# Recognizing a YybH family protein from Micrococcus

How can a small protein cover exposed hydrophobic side chains while satisfying the polar groups among them? That was the problem posed by this site on a YybH family protein from an unclassified Micrococcus, where aliphatic and aromatic residues lay beside charged ones and backbone hydrogen-bonding groups. All structures and binding outcomes described here came from computation, and none was measured in a laboratory.

Target sequence: MFAEDADFVNVVGVWWRRRRQIRVNHALGFRWMFPHSRLELGRVRVRELGDVAVVHAPWTMTGQTAPDGDEAGERTGVLLLVVRRTETGAWEAVAGQNTDSVPGAQTHLADDEGLAAVHYHPSAWFDPDEDPDGPEAC

Starting minibinder, 63 residues: SEKVRVIYLFPFRDKNGKLIVAAAEVDVDEDDEDQPVPFTDPETGETVTVKLSDPNVIPIYLN

In silico complex, binder last:
Amino acid sequence: MFAEDADFVNVVGVWWRRRRQIRVNHALGFRWMFPHSRLELGRVRVRELGDVAVVHAPWTMTGQTAPDGDEAGERTGVLLLVVRRTETGAWEAVAGQNTDSVPGAQTHLADDEGLAAVHYHPSAWFDPDEDPDGPEAC
Amino acid sequence: SEKVRVIYLFPFRDKNGKLIVAAAEVDVDEDDEDQPVPFTDPETGETVTVKLSDPNVIPIYLN
Repeated sequence: MFAEDADFVNVVGVWWRRRRQIRVNHALGFRWMFPHSRLELGRVRVRELGDVAVVHAPWTMTGQTAPDGDEAGERTGVLLLVVRRTETGAWEAVAGQNTDSVPGAQTHLADDEGLAAVHYHPSAWFDPDEDPDGPEAC
Repeated sequence: SEKVRVIYLFPFRDKNGKLIVAAAEVDVDEDDEDQPVPFTDPETGETVTVKLSDPNVIPIYLN
């Protein structure tokens, strides 16, 4: 369960700042966008830091319903959660953020038409799939 | 009420005492807080069933 004052930032940067906002927008999402979706989690990483834990959950989703009613393609991404142990010993989510992965892209570029994922010069970047610890390995 | 397919997380401990999470994909009536949600302990394979309102049950947001 999310804390009453939890924060959640969705894949397009919408920031919900209360459990009620998180719950309502989750329910709307599954009603209109994801009623037929299938989700698979990859290898979840949990870092327990005393009474706080940080969770990274890679995900793959199929079957999203587009605004026109058609089935959309596959999406992948990573969910971040920060959970806290309460006085009763339960783990309560206090923050979350979800980010879509765009294979081959390195960042976004904005113009008058909107925001697009882009790729820069390949030799300036490493391939994170080769090293699970990422760029700090160098 | 209409049922929707959603995914929830629940915490477990592995054989070394490390905190891990399991996911459950279920068709739920979001208005029924008492409905059971089964989670499979990834370490033991045992099913633990909790209420949707359990504080440890965390919904995954796809949006």

Each mutant was built from the reference, the best design so far, and compared with it. Swaps always name binder residues, and the partners they touch belong to the target.

## 1. R13S and L19F

In the binder's first strand, R13 formed a salt bridge with target E48. In the second, L19 packed against V46, E48 and W91. The mutant ranked far worse, and no reliable pose emerged. Losing the charge pair, crowding the leucine's site, or both could have been responsible.

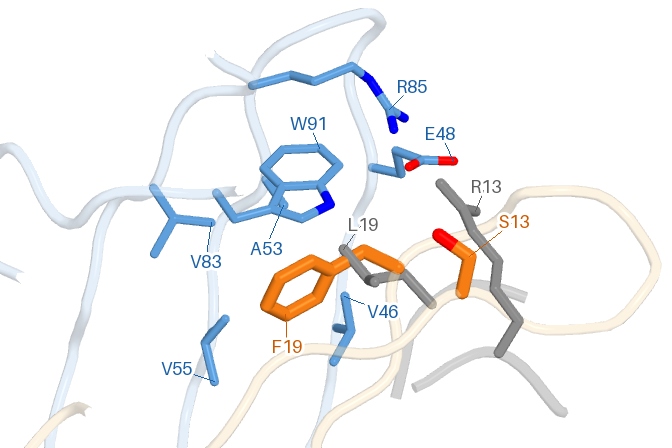
L19F and R13S near target V46, E48 and W91, with old side chains gray, new ones orange and target residues blue. In every panel, a dashed line is a polar contact in that particular model; the discussion ignores those that don't recur across predictions.

## 2. A23Y and Y61Q

Binder A23, in the second strand, touched only L41, while Y61, in the C-terminal tail, lay against F2, F8, I22 and H26. This mutant outperformed the start in silico and became the reference. Y23 spanned target L39, E40 and L41, and Q61 met W16 and hydrogen-bonded to H26 and the backbone of N25. Broader coverage and new polar pairing both plausibly helped.

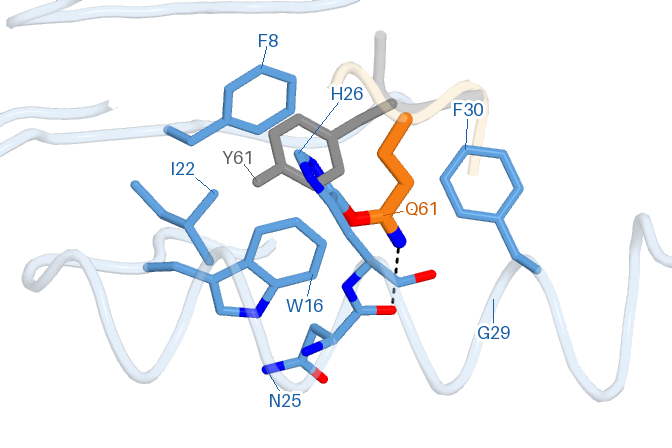
Y61Q beside target W16, N25 and H26.

## 3. R5E and P55Y

Binder R5 hydrogen-bonded to the S37 backbone, close to the like-charged R38, and the loop residue P55 rested on A90. Together the swaps were predicted to be harmful. Y55 added contacts with M1, T86 and E92, but E5 only grazed the target and formed no salt bridge with R38. Losing the backbone bond may have outweighed any relief from repulsion.

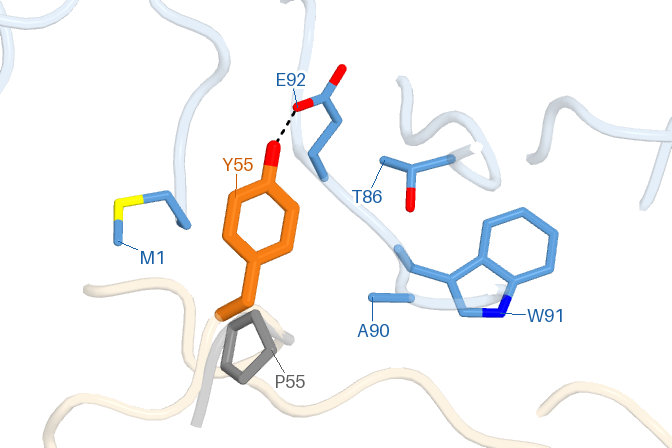
P55Y near target M1, T86, A90 and E92.

## 4. N56D and Q61R

Binder N56 touched A90 and bonded to the W91 backbone, while Q61 engaged W16, N25 and H26. The mutant ranked worse. D56 preserved the asparagine's contacts, whereas R61 stayed on H26 and reached F30 but gave up W16 and N25. Arginine probably fitted this niche less well, although the new charge at 56 could also have carried a cost.

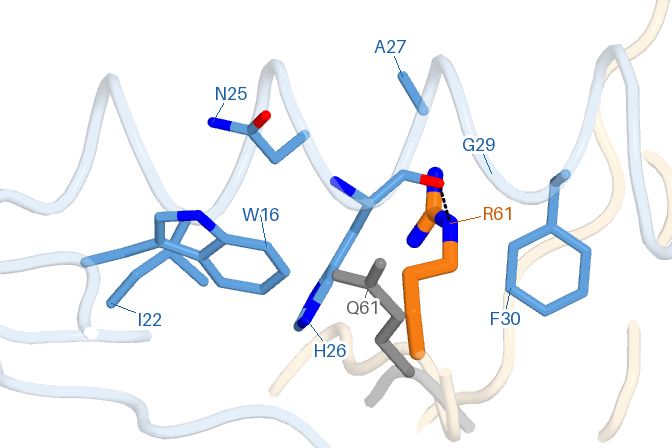
Q61R among target W16, N25, H26 and F30.

## 5. P42V, V57I and L62A

Binder P42 touched L41 from a loop, V57 paired backbones with M1, and L62, in the tail, packed on L39, W59 and M61. The combination underperformed in silico. V42 moved to target V44 and I57 kept the backbone bond, while A62 exchanged L39 for F34. A methyl group presumably filled this hydrophobic recess less completely than leucine.

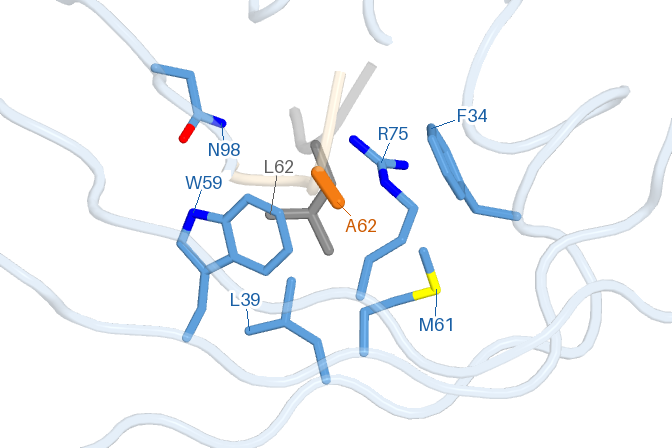
L62A near target F34, L39, W59 and M61.

## 6. E2Q, R13Q and L62I

Binder E2 barely reached R31, R13 paired with E48, and L62 supplemented its packing with a backbone hydrogen bond to R75. These swaps were predicted to be harmful. Q2 had no lasting partner, Q13 traded the salt bridge for a hydrogen bond to R85, and I62 kept its packing but lost the R75 bond. Either polar loss might explain the decline.

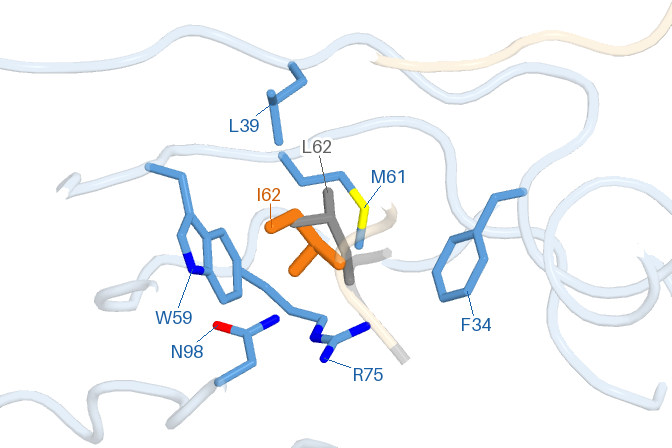
L62I near target L39, W59, M61 and R75.

## 7. R5Q and Y23V

Binder R5 bonded to the S37 backbone, and Y23 covered L39 through L41. The mutant ranked far worse. Q5 only brushed the surface, V23 reached just L41, and binder E25 lost its hold on R38 and L39. The shorter side chains seemed to loosen this whole edge of the interface.

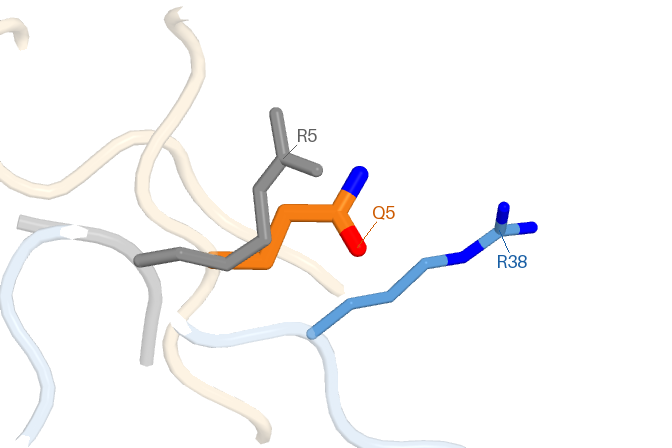
R5Q near target R38, with the old binder laid onto the new pose.

## 8. R5W and V21Y

Binder V21, in the second strand, sat against V44 and V55, while R5 lay by S37 and R38. The mutant underperformed badly in silico and yielded no dependable pose. Tyrosine may have been too large for a patch suited to valine, but the tryptophan could equally have been responsible.

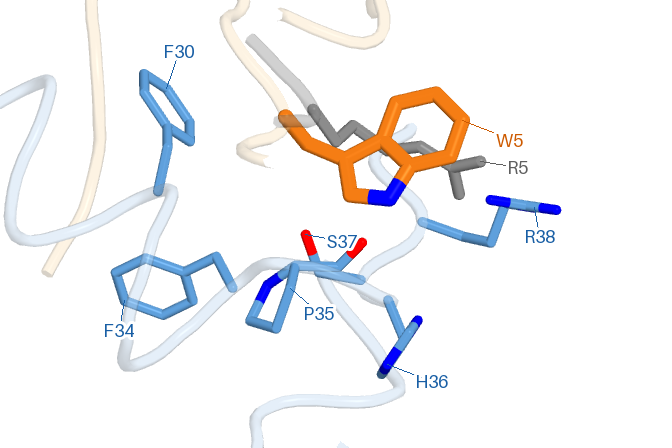
R5W near target F30, S37 and R38, with the mutant laid onto the earlier design's pose.

## 9. L19Y and N56D

Binder L19 lay against V46, E48 and W91, and N56 bonded to the W91 backbone. The pair was predicted to be very harmful, again leaving the pose uncertain. D56 had docked normally in mutant 4, so suspicion fell on position 19, where a second aromatic replacement had now accompanied an uncertain pose.

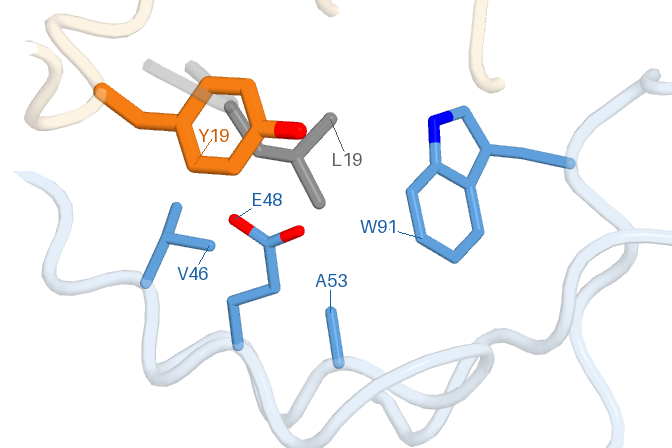
L19Y near target V46, E48, A53 and W91.

## 10. Y23F and Q61Y

Binder Y23 spanned L39 through L41, and Q61 hydrogen-bonded to N25 and H26. The mutant ranked worse. F23 retained only L41, and Y61 returned to its original contacts with F2, F8, I22 and H26. The hydroxyl at 23, the amide at 61, or both appeared to matter.

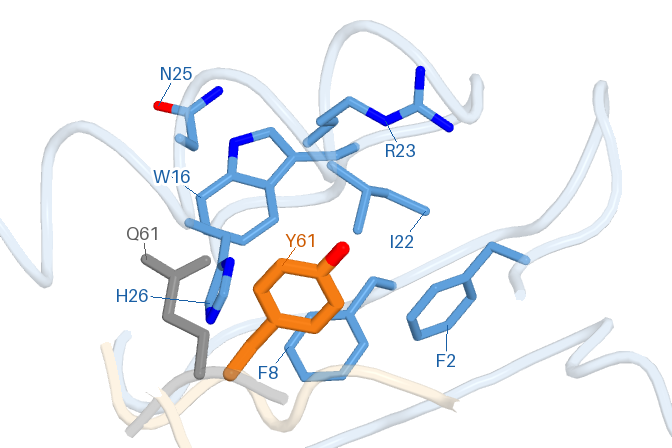
Q61Y among target F2, F8, I22 and H26.

## 11. E2Q, P59R and I60Q

Binder E2 and P59 made only glancing contacts, the former with R31 and the latter with F2 and H26, while I60 packed on L79. The mutant underperformed in silico. Q2 had no steady partner, R59 reached F30, and Q60 lay against F8 and L79. Placing an amide among hydrophobic residues, or losing proline's rigidity, may have cost more than the added contacts returned.

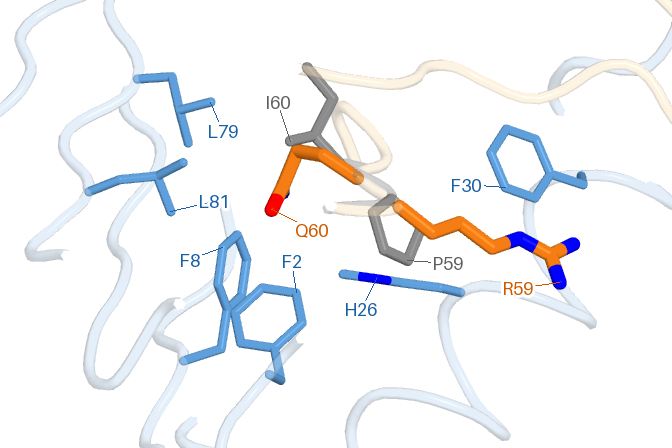
I60Q and P59R near target F8, F30 and L79.

## 12. Y23I and E25F

Along the binder's second strand, Y23 covered L39 through L41, and E25 touched R38 and L39, hydrogen-bonding to the latter's backbone. The swaps were predicted to be harmful. I23 reached only L41, and F25 packed along S37 through L39 without the hydrogen bond. Hydrophobic bulk was apparently a poor substitute for polar groups here.

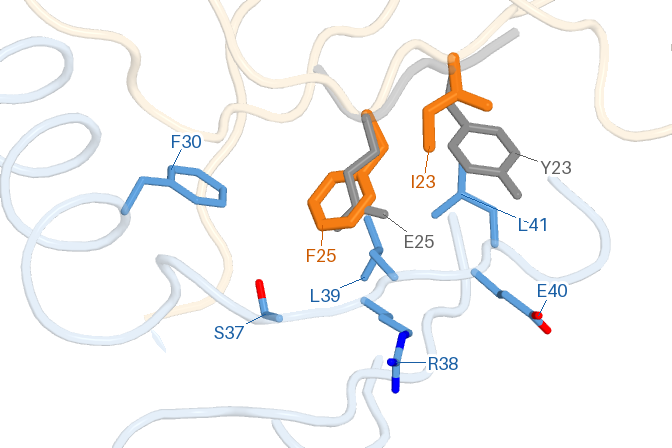
E25F and Y23I along target S37, R38, L39, E40 and L41.

## 13. L19K and N63S

Binder L19 packed on V46, E48 and W91, while the terminal N63 touched F34 and made backbone hydrogen bonds with N10 and V11. The mutant ranked far worse. K19 formed a salt bridge with E48 but abandoned V46 and W91 and approached the like-charged R85. S63 kept only N10. The new charge pair seemed unable to repay these losses.

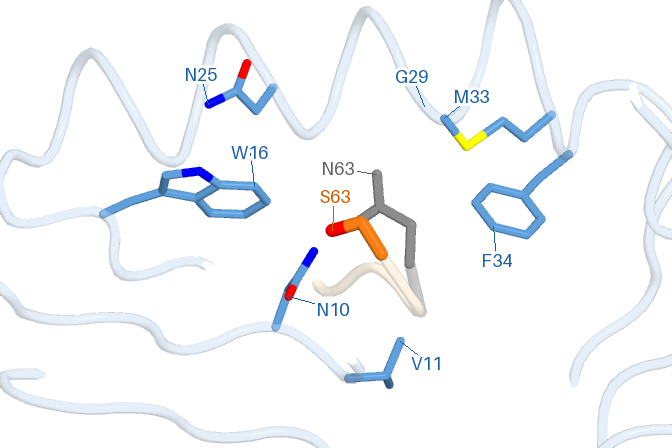
N63S near target N10, V11 and F34.

## 14. I7F and E25Q

Binder I7, in the first strand, touched F30 and L39, and E25 lay on R38 and L39, bonding to the L39 backbone. The pair was predicted to be helpful and was carried into the new reference. F7 packed on L39 and L41, while Q25 kept the L39 bond and added hydrogen bonds to S37. Unlike a carboxylate, an amide both donates and accepts, which likely suited this backbone, though the ring may have contributed too.

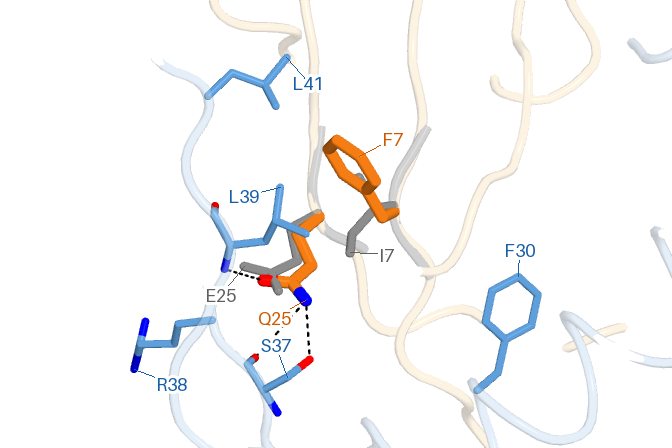
E25Q and I7F near target S37, R38, L39 and L41.

## 15. Y23L, I58V and L62E

Binder Y23 covered L39 through L41, I58 touched M1, F2 and A93, and L62 packed on L39, W59 and M61. The mutant underperformed by a wide margin in silico. L23 and E62 kept the same partners and V58 lost M1, so the contacts alone explained little. Burying a carboxylate among hydrophobic side chains at 62 was a plausible cause.

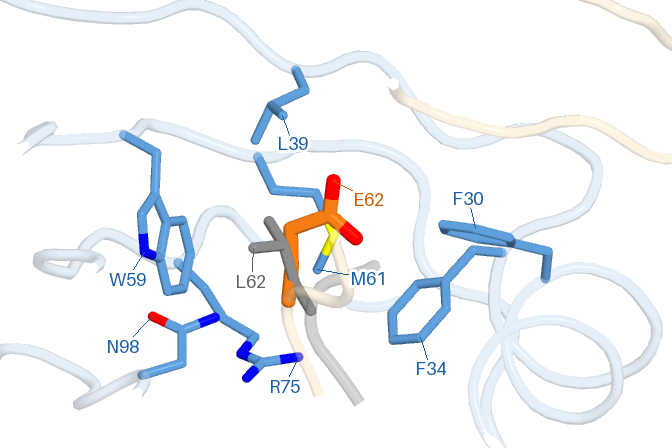
L62E near target L39, W59 and M61.

## 16. Y23F and I60L

Binder Y23 lay across L39 through L41, and I60 packed on F2 and L79. The mutant ranked worse. F23 lost E40, and binder Q25 lost its bond to the S37 backbone. L60 left its old partners for L39 and a backbone bond to H26. The missing hydroxyl was again a suspect, though the rearranged tail confounded the comparison.

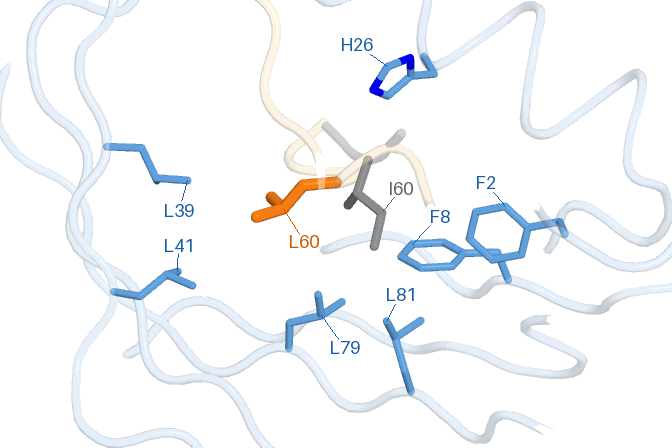
I60L near target F2, H26, L39 and L79.

## 17. Y23E and Q25E

Binder Y23 packed along L39 through L41, and Q25 hydrogen-bonded to S37 and L39. These swaps were predicted to be strongly harmful. The pose shifted, leaving E23 on L41 alone and E25 without a stable partner. Earlier references had accommodated E25, so the further loss of tyrosine, with a second carboxylate introduced near target E40, probably deepened the damage.

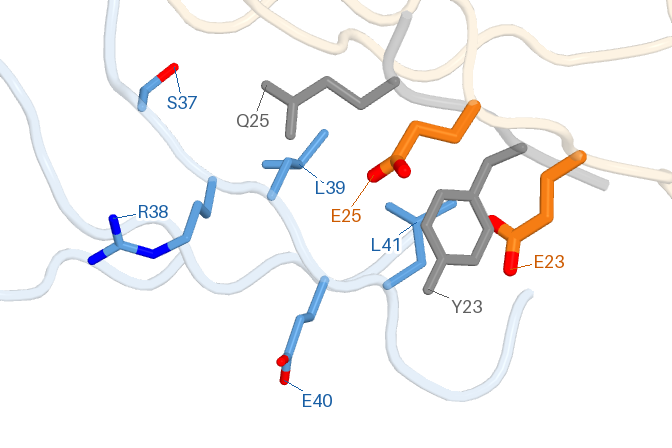
Y23E and Q25E beside target S37, R38, L39, E40 and L41.

## 18. P11L, P38T and V57I

Binder P11, in the first strand, touched W91. P38, in the third, made no lasting target contact, and V57 paired backbones with M1. The mutant outperformed the reference in silico and replaced it. L11 reached V83 as well as W91, T38 remained off the interface, and I57 kept the backbone bond. Fuller hydrophobic packing at 11 was the most visible explanation, though removing prolines might also have favored the binder's strands.

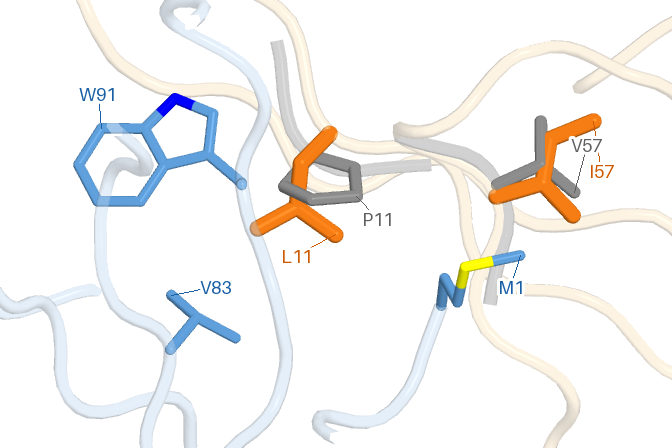
P11L and V57I near target M1, V83 and W91.

## 19. F7I, L11P and T38P

Binder F7 now lay on S37 and L39, L11 touched V83 and W91, and T38 had no steady partner. Restoring the starting residues was predicted to be very harmful. I7 kept only L39, P11 kept only W91, and binder P59 and I60 lost contact with H26. Since I57 remained, the reverted positions seemed to matter collectively, though their shares were unresolved.

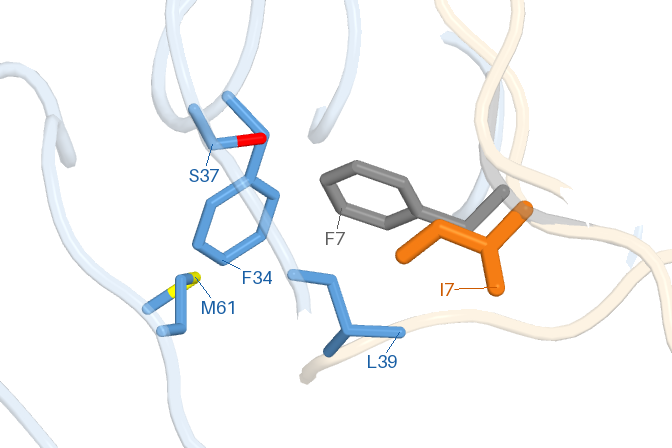
F7I near target S37 and L39.

## What the target wanted

Mutant 18 was the best design overall and ranked far better than the start, with a confidently predicted interface. It carried I7F, P11L, A23Y, E25Q, P38T, V57I and Y61Q.

Final sequence: SEKVRVFYLFLFRDKNGKLIVAYAQVDVDEDDEDQPVTFTDPETGETVTVKLSDPNIIPIQLN

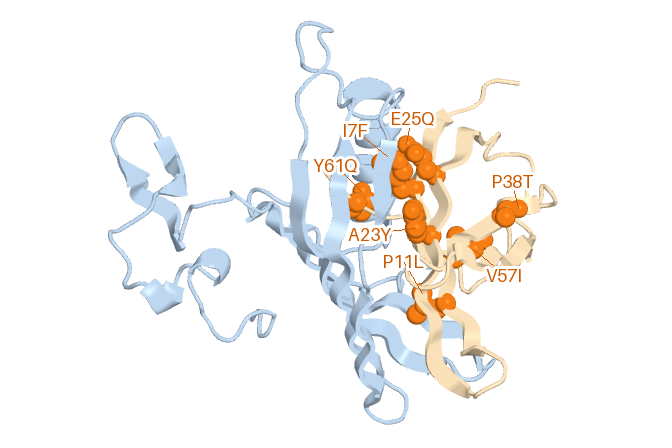
The final complex, with the target pale blue, the binder pale orange and side chains that differ from the start as orange spheres.

Because swaps always came in groups, each positional preference remained an inference. The predictions favored aliphatic side chains at binder positions 11, 19 and 21, against target V83, W91, V46 and V44, with R13 alongside to pair with E48. Along target S37 through L41, they favored rings at 7 and 23, specifically tyrosine at 23, and hydrogen-bond donors in R5 and Q25. In the tail, they favored Q61 near target H26, L62 against L39, W59 and M61, and N63 beside N10 and F34.

The predictions disfavored aromatic bulk at binder positions 19 and 21, charge at 19, 61 or 62, and any tested replacement of R5, R13 or Y23. Added contacts alone were no guarantee. The better-ranked designs tended to extend hydrophobic packing while keeping the target's polar groups paired.